Target, a pentapeptide repeat-containing protein from Listeria: MKKITAPRIPDGDLVVYPDDTYMIEDIGEITEKIFKRTTLTGEIFEHFNLEIVVFDGCVFDSVSLVGVNLTDVIFRNCDLSNLDLMGAVIHRVRFENCKLIGVNFSDGTLRNCVFTDCYADYIAFRYANLKWVSFESGAYTNSDFSGAQLVDTYLERLDLNKAQFLNCALSGVDISTCIFESITALPQDLKGVSIDYSHAPALMPLFGIRVK
Starting binder, a minibinder of 93 residues: GREERERMLGAVKEKIKILESLNREELEEVARVFKSHLADEPDTEEVREIKRLFNRAVNPRAKEPNKEIFREALEMMKDLLEELIATGAEPES

The predicted pose of the binder on its target:
């Protein structure tokens, strides 16, 4: 397994944001900041550049991050449910113990990202490009990877029940530690996937084979 | 690899030529595609600056897209790709 590069956060304390002593010019830049236990409501951060940012215990309510650049960012203990990151480009980002229900990464580009202990039912990666990404322990039921490209991407200890992988080649992907009663995929998408022997009956219907 | 960089360089040069004819939606899509490519190049300050410029140019908080900034981003990307092709630098790994 390729080691996934961690966010490059400087030693020392990041500036707590927002605060009244620092005003960010309306140029779409947020750098070297930490948000602690903040509820962000109605913010439009489309095409913003976030670099060296930590969100700790934050709630995102009606926030848009469409087209955002994230570089060296950590989301820890956050509720990002239904957040829109369509077309986002994210590099060296961690999602740790986050609620990601219905989050939209469609058309996104993800590099060096790790999702750990997340609750991510209905998360979407339609037509996204993932390279050096790890999903480690969590709920991903009804997740949508349709049309996604997965390169050096790992799915470990996930609940993938009803996940969609249509037009998402799983060659070289190992889902043997995951659980599911069903997934959606085309037979050609499964070429080269690694499974546990107990998964085989759930996959046979995709090949037109009934298991009694 | 070199073939992908050459293909992208051609695309960048094309967009420089037609920049003035592109609307906001087209600029946003160009920025998305080019930033996606840059995610596979070495993570240098120059690469990060190019990505910042693409987003700054199309930031919806400005009334109109800033095509002068967009052109700067395209020119920097062109120069970067030409240098990477010439030196054979490895992609981000």
């Amino acid at each position: 397994m390729k080691k996934i590069t961690a966010p490059r956060i400087p030693d020392g304390d990041l500036v707590v944001y927002p605060d009244d002593t620092y005003m960010i010019e309306d140029i779409g830049e947020i750098t070297e900041k930490i948000f602690k236990r903040t509820t962000l409501t109605g913010e439009i951060f489309e095409h913003f550049n976030l670099e060296i940012v930590v969100f700790d215990g934050c709630v995102f309510d009606s926030v848009s991050l469409v087209g955002v650049n994230l570089t060296d960012v950590i989301f820890r203990n956050c509720d990002l449910s239904n957040l829109d990151l369509m077309g986002a480009v994210i590099h060296r980002v961690r999602f740790e113990n986050c609620k990601l229900i219905g989050v939209n990464f469609s058309d996104g580009t993800l590099r060096n990202c790790v999702f750990t202990d997340c609750y991510a039912d209905y998360i979407a990666f339609r037509y996204a490009n993932l390279k050096w990404v790890s999903f480690e322990s969590g709920a991903y039921t009804n997740s949508d990877f349709s049309g996604a490209q997965l390169v050096d991407t790992y799915l470990e200890r996930l609940d993938l029940n009803k996940a969609q992988f249509l037009n998402c080649a799983l060659s070289g992907v190992d889902i043997s530690t995951c659980i599911f009663e069903s997934i959606t995929a085309l037979p050609q998408d499964l070429k080269g996937v690694s499974i546990d022997y107990s998964h085989a009956p759930a996959l046979m219907p995709l090949f037109g084979i009934r298991v009694k | 690899g070199r073939e992908e960089r050459e293909r992208m360089l051609g695309a960048v040069k094309e967009k420089i030529k037609i920049l003035e004819s592109l609307n906001r939606e087209e600029l946003e899509e160009v920025a998305r595609v080019f930033k996606s490519h840059l995610a596979d190049e070495p993570d240098t300050e120059e690469v990060r600056e190019i990505k910042r410029l693409f987003n700054r140019a199309v930031n919806p908080r400005a009334k109109e897209p800033n095509k002068e900034i967009f052109r700067e981003a395209l020119e920097m990307m062109k120069d970067l790709l030409e240098e990477l092709i010439a030196t054979g630098a490895e992609p981000e790994s």

Pentapeptide repeat proteins coil into a regular β-helix, whose stacked strands offer a ladder of exposed side chains. At this site the target's strands supplied E29, N49, E51, N69, T71, V89, H91, T109, R111, N129 and K131. Loops added the acidic and apolar stretch from E25 to G28, the run from E43 to F48, the basic residues K2, R8 and R92, and also G67, V68, G87, D107 and W132.

The starting binder met this surface with helices 2 and 3 and the loops that follow them. From helix 2, E28 touched the target's H47, R32 reached G87 and D107, K35 bonded with G67 and N69, S36 with T109, and D40 paired with R111. D43, in the next loop, paired with R8 and R92. In helix 3, R52 and R56 paired with E51 and E29, while N55 bonded to the backbone of H47, F48 and G67. Near the chain's end, E92 lay against W132.

Every structure and every binding verdict below was computed, not measured at the bench.

## R32S + R52Y

Both edits replaced helix arginines. R32 contacted the target's G87 and D107 and bonded to the backbone of D107. R52 paired with E51, touched N49 and held it through a backbone hydrogen bond. Computed binding went down sharply, and the template was kept. The mutant had no reliably placed interface, so no new contacts can be read. Neither serine nor tyrosine carries the positive charge that suited the target's acids, a likely part of the loss.

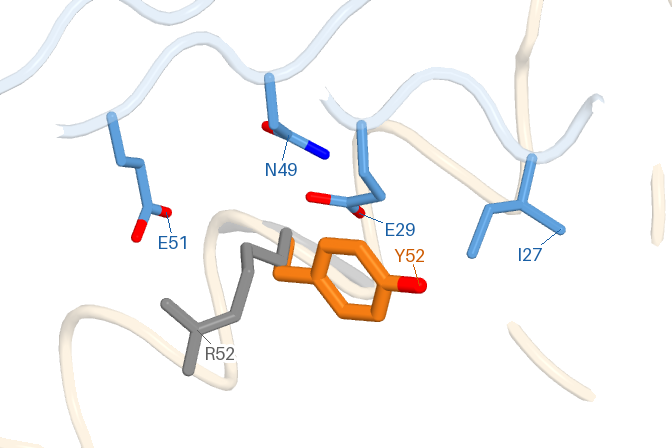
The edit R52Y laid onto the template's pose, with the old side chain in gray, the new one in orange and the target's I27, E29, N49 and E51 in blue. Dashes in these pictures mark polar contacts in a single prediction; the text counts only contacts that most of the models share.

## D43W + R52T

D43, in the loop after helix 2, formed salt bridges with the target's R8 and R92. R52, in helix 3, again brought its pairing with E51 and its hold on N49. The two edits together were predicted to be strongly deleterious, and the template stood. Once more the binder could not be placed with confidence. Both edits removed a charge that faced its opposite on the target, which probably weakened the match, though the pair cannot be separated.

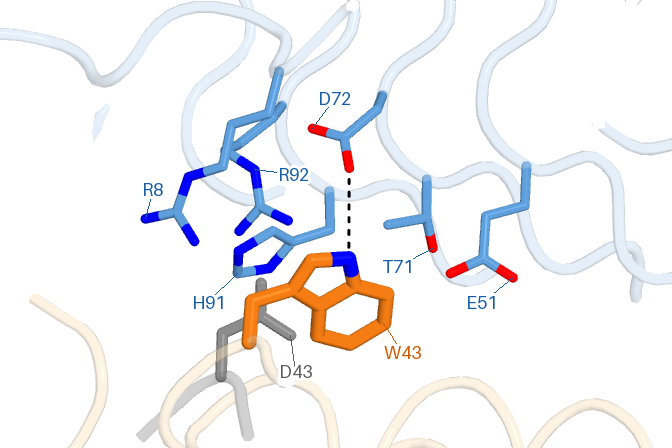
The edit D43W, shown with the target's R8, E51, T71, D72, H91 and R92.

## V58L + N59S

V58, near the end of helix 3, rested on the target's H47. Its neighbor N59, in the loop, made only fleeting contact with I27, G28, E46, H47 and F48. Computed binding went up by a large margin, and this mutant became the new template. L58 still lay on H47, while S59 made no lasting contact. Leucine offers more apolar surface than valine, which may have helped, but the contacts hardly account for so large a gain, and the two edits were not tested apart.

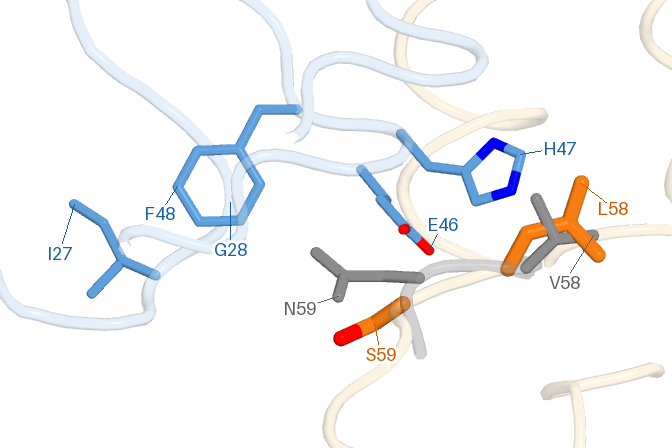
The edits V58L and N59S beside the target's I27, G28, E46, H47 and F48.

## E28D + R61N

E28, in helix 2, touched the target's H47. R61, in the loop after helix 3, paired with D26 and bonded to the backbone of I44. The mutant was expected to reduce affinity, and the template did not change. D28 only grazed H47, while N61 bonded instead to the backbone of E25 and D26, and R52 gained a backbone hydrogen bond to N49. Uncharged asparagine could not keep the salt bridge with D26. Whether that loss decided the result is uncertain.

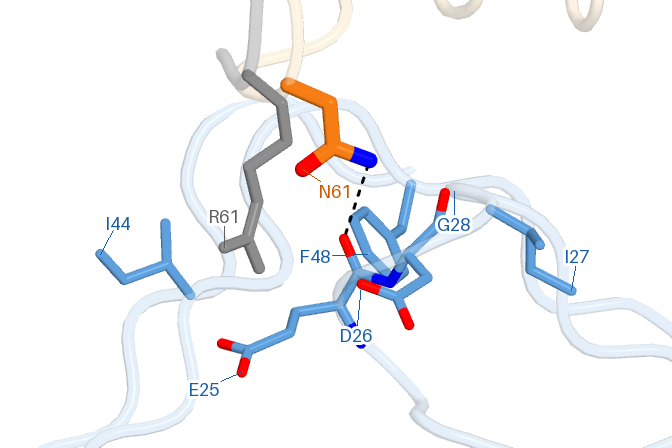
The edit R61N near the target's E25, D26, I27, G28, I44 and F48.

## E28K + R32G + E92Y + S93K

Four edits touched two regions. In helix 2, E28 met the target's H47 and R32 met G87 and D107. At the chain's end, E92 lay on W132 and the backbone of S93 bonded to K2. Computed binding fell steeply, so the template was retained. Y92 kept W132 and added a hydrogen bond to N112, K93 also reached W132, and A39 came against H91. K28, however, had little hold on H47, and G32 had none on the target. Glycine has no side chain with which to reach D107, a plausible share of the cost.

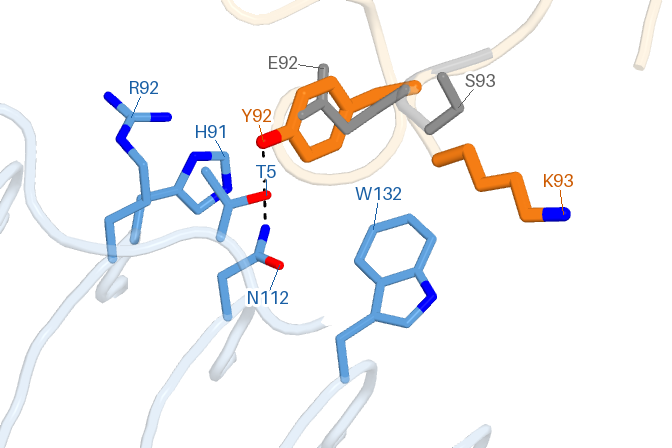
The edits E92Y and S93K with the target's T5, H91, R92, N112 and W132.

## E28L + R56K + E92Q + S93A

Here E28 again faced the target's H47, R56 in helix 3 paired with E29, E92 lay on W132, and the backbone of S93 bonded to K2. The combination was predicted to be highly deleterious and was not carried forward. L28 and Q92 kept their neighbors, but K56 and A93 held nothing on the target. R32 lost G87 and D107, and L58 lost H47. Lysine has arginine's charge, so the missing pair with E29 suggests that charge alone may not be enough at position 56.

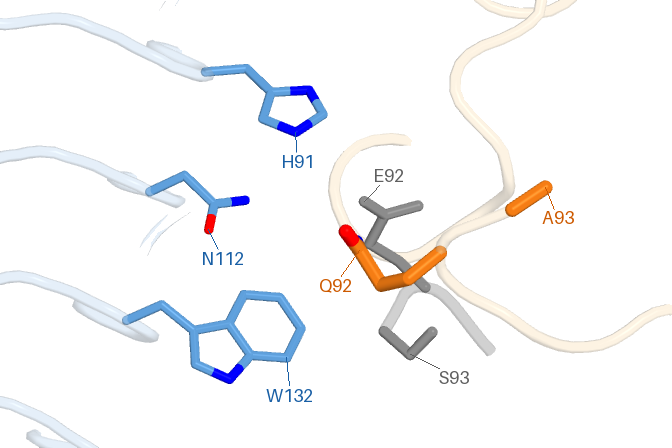
The edits E92Q and S93A around the target's H91, N112 and W132.

## E20D + S93E

E20, in helix 1, had no contact with the target. S93, the last residue, held K2 through its backbone. This mutant was expected to enhance affinity, and it became the new template. D20 stayed clear of the target, and E93 kept the backbone hydrogen bond to K2. A negative side chain close to that lysine is a reasonable source of the gain, although E20D was never tested alone.

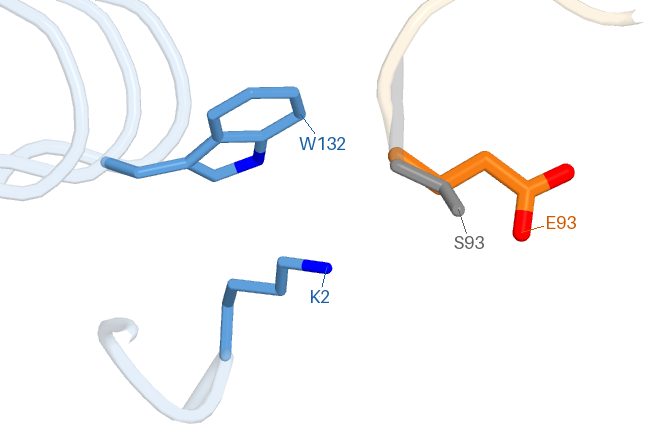
The edit S93E beside the target's K2 and W132.

## R32K + L58M

Both edits were conservative. R32 lay against the target's G87 and D107, and L58 covered H47. Even so, computed binding went down sharply, and the template remained. K32 kept contact with D107 and formed a salt bridge with it, but lost G87. M58 still touched H47. These contacts do not explain a drop of this size.

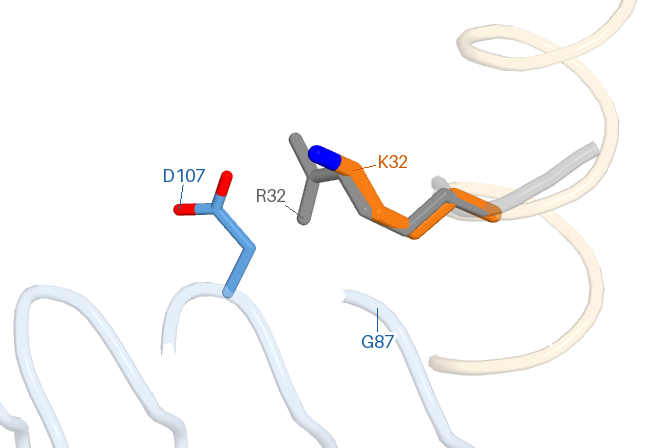
The edit R32K with the target's G87 and D107.

## K17R + L19G + P60S + E72K

K17 and L19, in helix 1, and E72, in helix 4, were away from the target. P60, in the loop after helix 3, touched the target's I44 and E46. Computed binding went up, and the mutant replaced the template. R17, G19 and K72 still made no contact with the target. S60 bonded to the backbone of I44 and E46 through its side chain, and to E46 backbone to backbone. R52 now touched E51, R61 touched D26, and R48 sat near R8, a like charge. Serine's polar group, which proline lacks, fits the new bonds, but the other three edits may also have contributed.

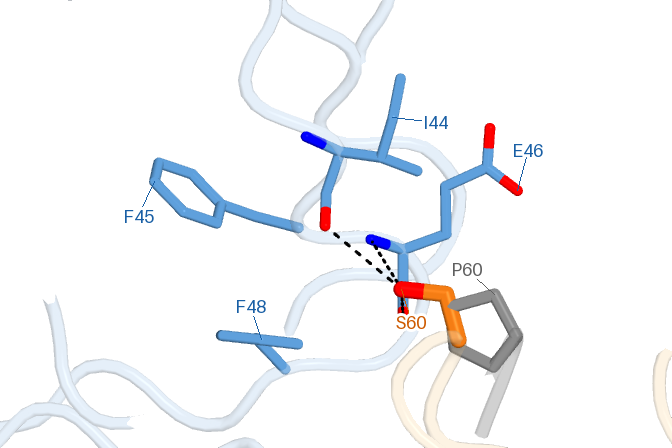
The edit P60S at the target's I44, F45, E46 and F48.

## K35H + L58Y

K35, in helix 2, bonded to the target's N69 and to the backbone of G67, and also touched V89. L58 covered H47. The mutant was predicted to be strongly deleterious, and the template was unchanged. H35 kept only V89, while Y58 stayed on H47. E28 lost its hydrogen bond to H47, and K51 lost its backbone bond to N69. Histidine is shorter than lysine, which may be why the polar contacts at G67 and N69 disappeared.

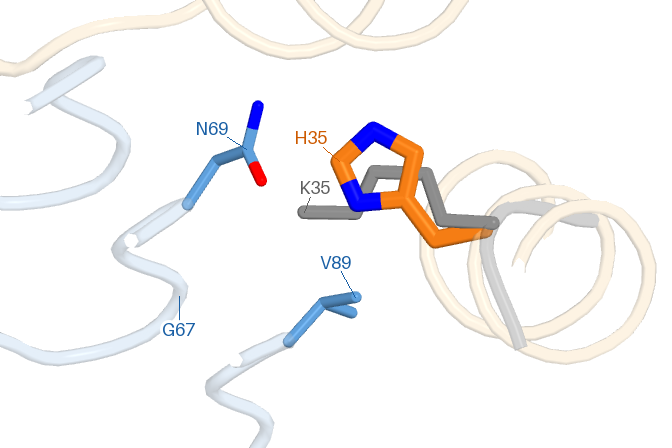
The edit K35H among the target's G67, N69 and V89.

## E28A + E93D

In the template, E28 both touched and hydrogen-bonded to the target's H47, and E93 lay loosely near K2 and W132. The pair was predicted to be neutral, and the template was not replaced. A28 had almost no contact with H47, while the backbone of D93 bonded to K2. Aspartate kept the negative charge near K2, which may have helped hold binding level. The bond from E28 to H47 seemed dispensable in this pairing.

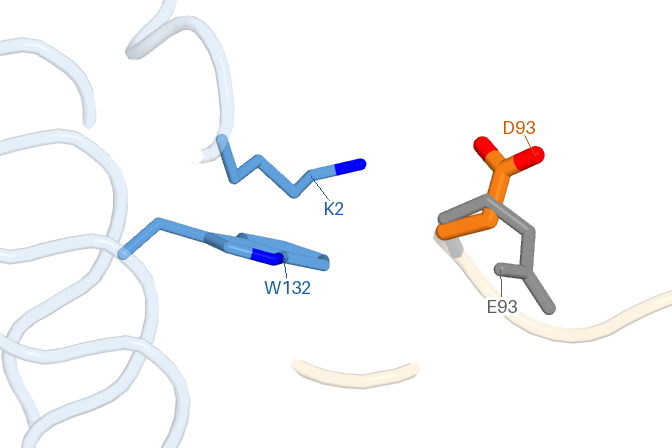
The edit E93D near the target's K2 and W132.

## K51Q + R61I

K51, in helix 3, held the target's N69 through its backbone. R61 touched D26 and F48, paired with E43, and bonded to the backbone of I44. Computed binding stayed level, so the template was kept. Q51 retained the backbone bond. I61 gave up the polar links but lay against D26, I27 and F48, and R56 also came against I27. Apolar contact with I27 and F48 probably offset the lost charge pair.

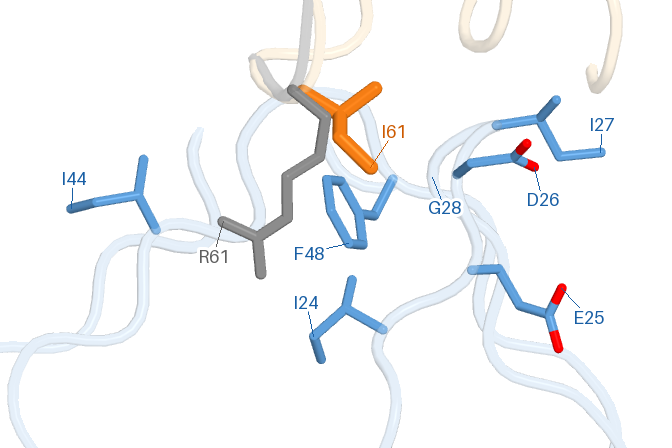
The edit R61I with the target's I24, E25, D26, I27, G28, I44 and F48.

## S59T + S60Q + E92K + E93D

S59 lightly brushed the target's loops around I27 and H47. S60 held the backbone of I44 and E46, E92 lay on W132, and E93 sat near K2 and W132. Together the four edits were expected to reduce affinity, and the template stayed. T59 gained a hydrogen bond to the backbone of H47 and touched F48, and S36 came against T109. But Q60 and K92 had no hold on the target, D93 only skimmed W132, and R61 lost E43, I44 and F48. Glutamine is bulkier than serine and may have fitted poorly at position 60.

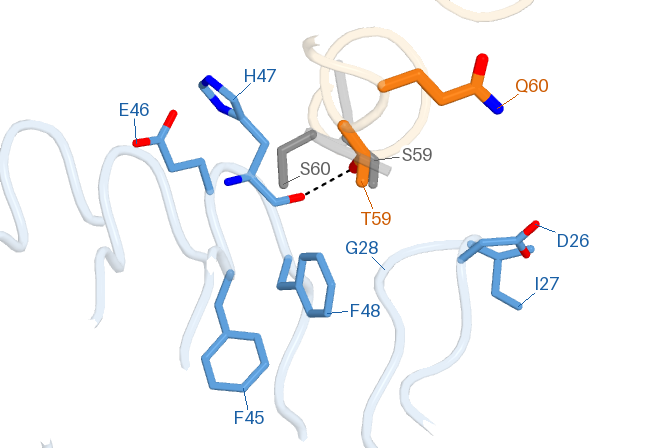
The edits S59T and S60Q against the target's D26, I27, G28, F45, E46, H47 and F48.

## E28D + S36T + D40G + D43S

All four edits lay in helix 2 or the loop after it. E28 bonded to the target's H47 and S36 to T109, D40 paired with R111, and D43 paired with R8 and R92 and touched H91. Computed binding collapsed, and the template was retained. The mutant's interface could not be placed reliably. Two acids that had faced target arginines were gone, a probable contributor, though the four edits cannot be untangled.

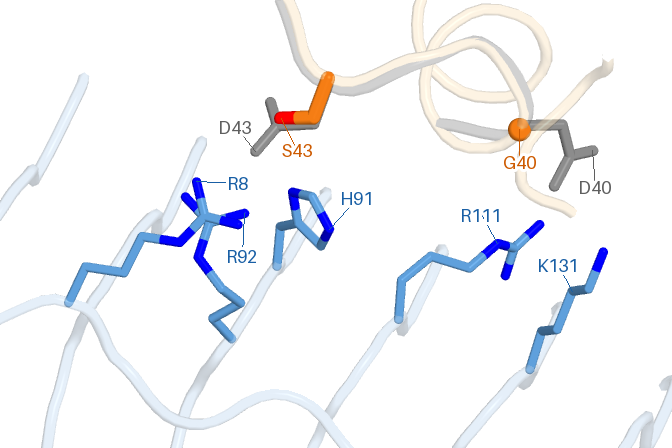
The edits D40G and D43S laid onto the template's pose, with the target's R8, H91, R92, R111 and K131.

## R48K + R52E

R48, in helix 3, lay close to the target's R8 and R92, which share its charge. R52 paired with E51, touched N49 and E51, and bonded to N49 through its backbone. The pair was predicted to be severely deleterious and was not adopted. No trustworthy pose emerged. R48K kept the charge, whereas R52E set an acid opposite the target's E51, so repulsion there is the likelier cause.

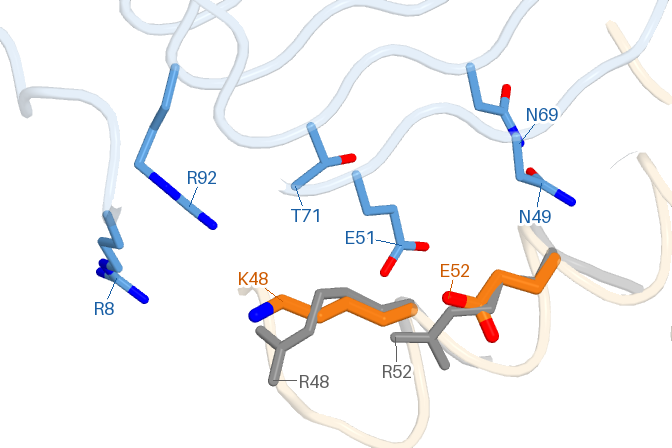
The edits R48K and R52E laid onto the template's pose, with the target's R8, N49, E51, N69, T71 and R92.

## N55T + S60E

N55, in helix 3, bonded to the backbone of the target's H47, F48 and G67. S60 did the same at I44 and E46. Computed binding went down by a large margin, leaving the template in place. T55 touched H47, F48 and N49 but lost its hydrogen bonds, and E60 made no contact. S59 gained H47 and R61 paired with E46, yet the bonds from K35 and K51 to N69 were lost, as was R61's contact with D26. Threonine lacks asparagine's amide, which may explain the missing backbone bonds.

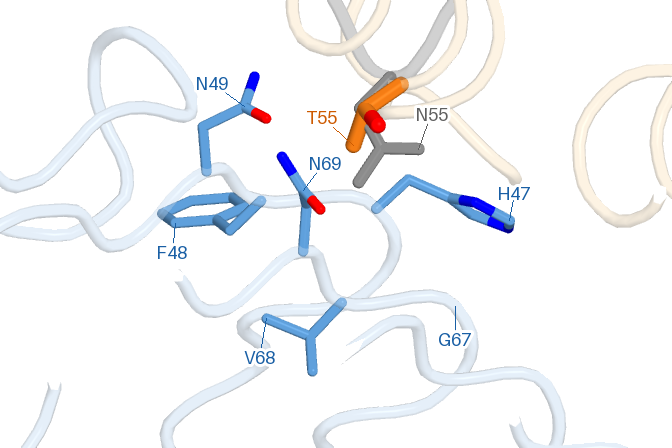
The edit N55T beside the target's H47, F48, N49, G67, V68 and N69.

## R48L + E92K

R48 sat near the like-charged R8 and R92 of the target, and E92 lay on W132. The mutant was expected to reduce affinity greatly, and the template held. The binder shifted on the surface. L48 settled on V89, H91 and R111, and K92 bonded to Q149. D43 gained a backbone bond to K131, E45 a salt bridge with R111, and K51 a bond to T109. In exchange, E28 lost H47 and K35 lost the backbone of G67. Removing a like charge brought no net benefit here, perhaps because the shift broke up established polar contacts.

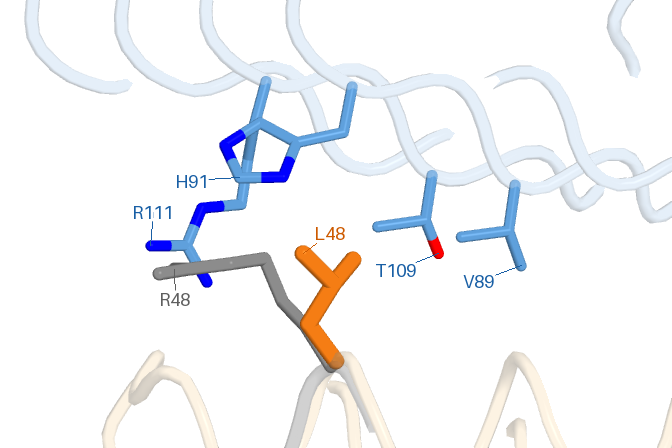
The edit R48L, with the old binder laid onto the new pose, and the target's V89, H91, T109 and R111.

## E28F + S60P

E28 touched and bonded to the target's H47, while S60 held the backbone of I44 and E46. Computed binding went down, and the template was not displaced. F28 spread over H47, V66 and G67, and S36 also met T109. P60 kept only contact with E46, R52 lost N49 and its contact with E51, and R61 lost E43. Proline cannot supply serine's side-chain hydrogen bonds, a likely part of the cost, though E28F came with it.

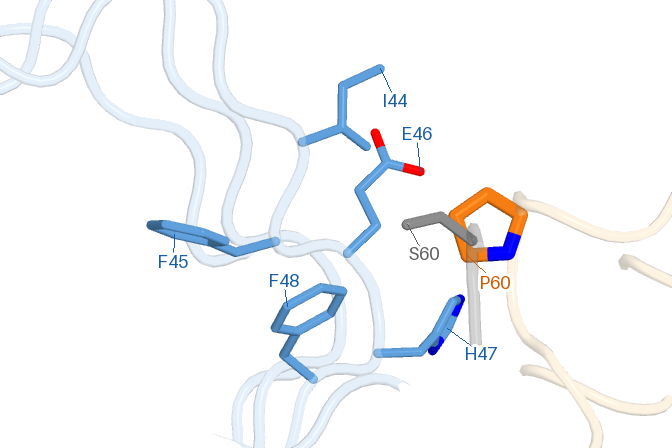
The edit S60P with the target's I44, F45, E46, H47 and F48.

## The final design

The best design overall was the K17R + L19G + P60S + E72K mutant, which also carried V58L, N59S, E20D and S93E. Its computed binding was far above that of the starting binder, and its interface was predicted with confidence.

Final design: GREERERMLGAVKEKIRIGDSLNREELEEVARVFKSHLADEPDTEEVREIKRLFNRALSSRAKEPNKEIFRKALEMMKDLLEELIATGAEPEE

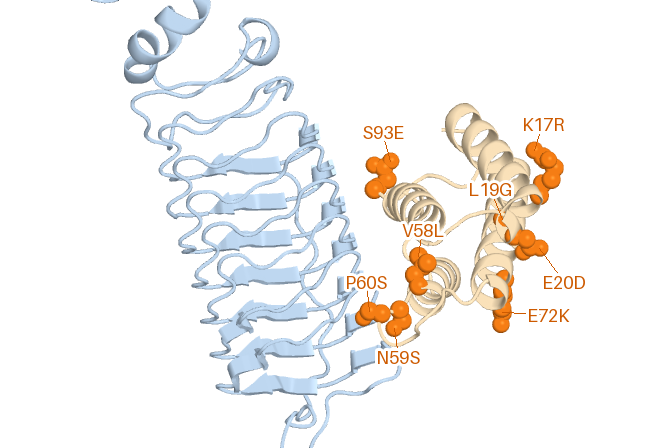
The whole final complex, with the target in pale blue, the binder in pale orange and the side chains that differ from the start as orange spheres.

## What this target wants from a binder

The predictions favor a binder whose charges mirror the target's. Acids at positions 40 and 43 suited the target's R111, R8 and R92. Arginines at 52 and 56 suited E51 and E29, and every mutant that lost either one fell far behind. R32, beside G87 and D107, was just as sensitive: serine, glycine and even lysine appeared only in mutants that fared much worse. These edits always came in company, so the pattern is suggestive rather than proven.

Between the charges, the target's exposed backbone favored polar side chains of the right size: K35 and N55 in the helices and a small serine at 60. Proline, glutamine and glutamate at 60 all belonged to weaker designs. At 58, leucine lying on H47 looked best, while methionine and tyrosine appeared only in poor combinations. An acid at 93, near K2, was also favored.

Some positions looked more forgiving. E28A, K51Q and R61I each appeared in a mutant predicted to be neutral, and position 51 reached N69 through its backbone. Other edits at 28 and 61 did accompany losses, so that freedom has limits. R48 sat near like charges, yet neither lysine nor leucine there came with a gain.

The predictions advise against placing an acid opposite E51, stripping the acids that face the target's arginines, or giving up side chains that bond to its backbone.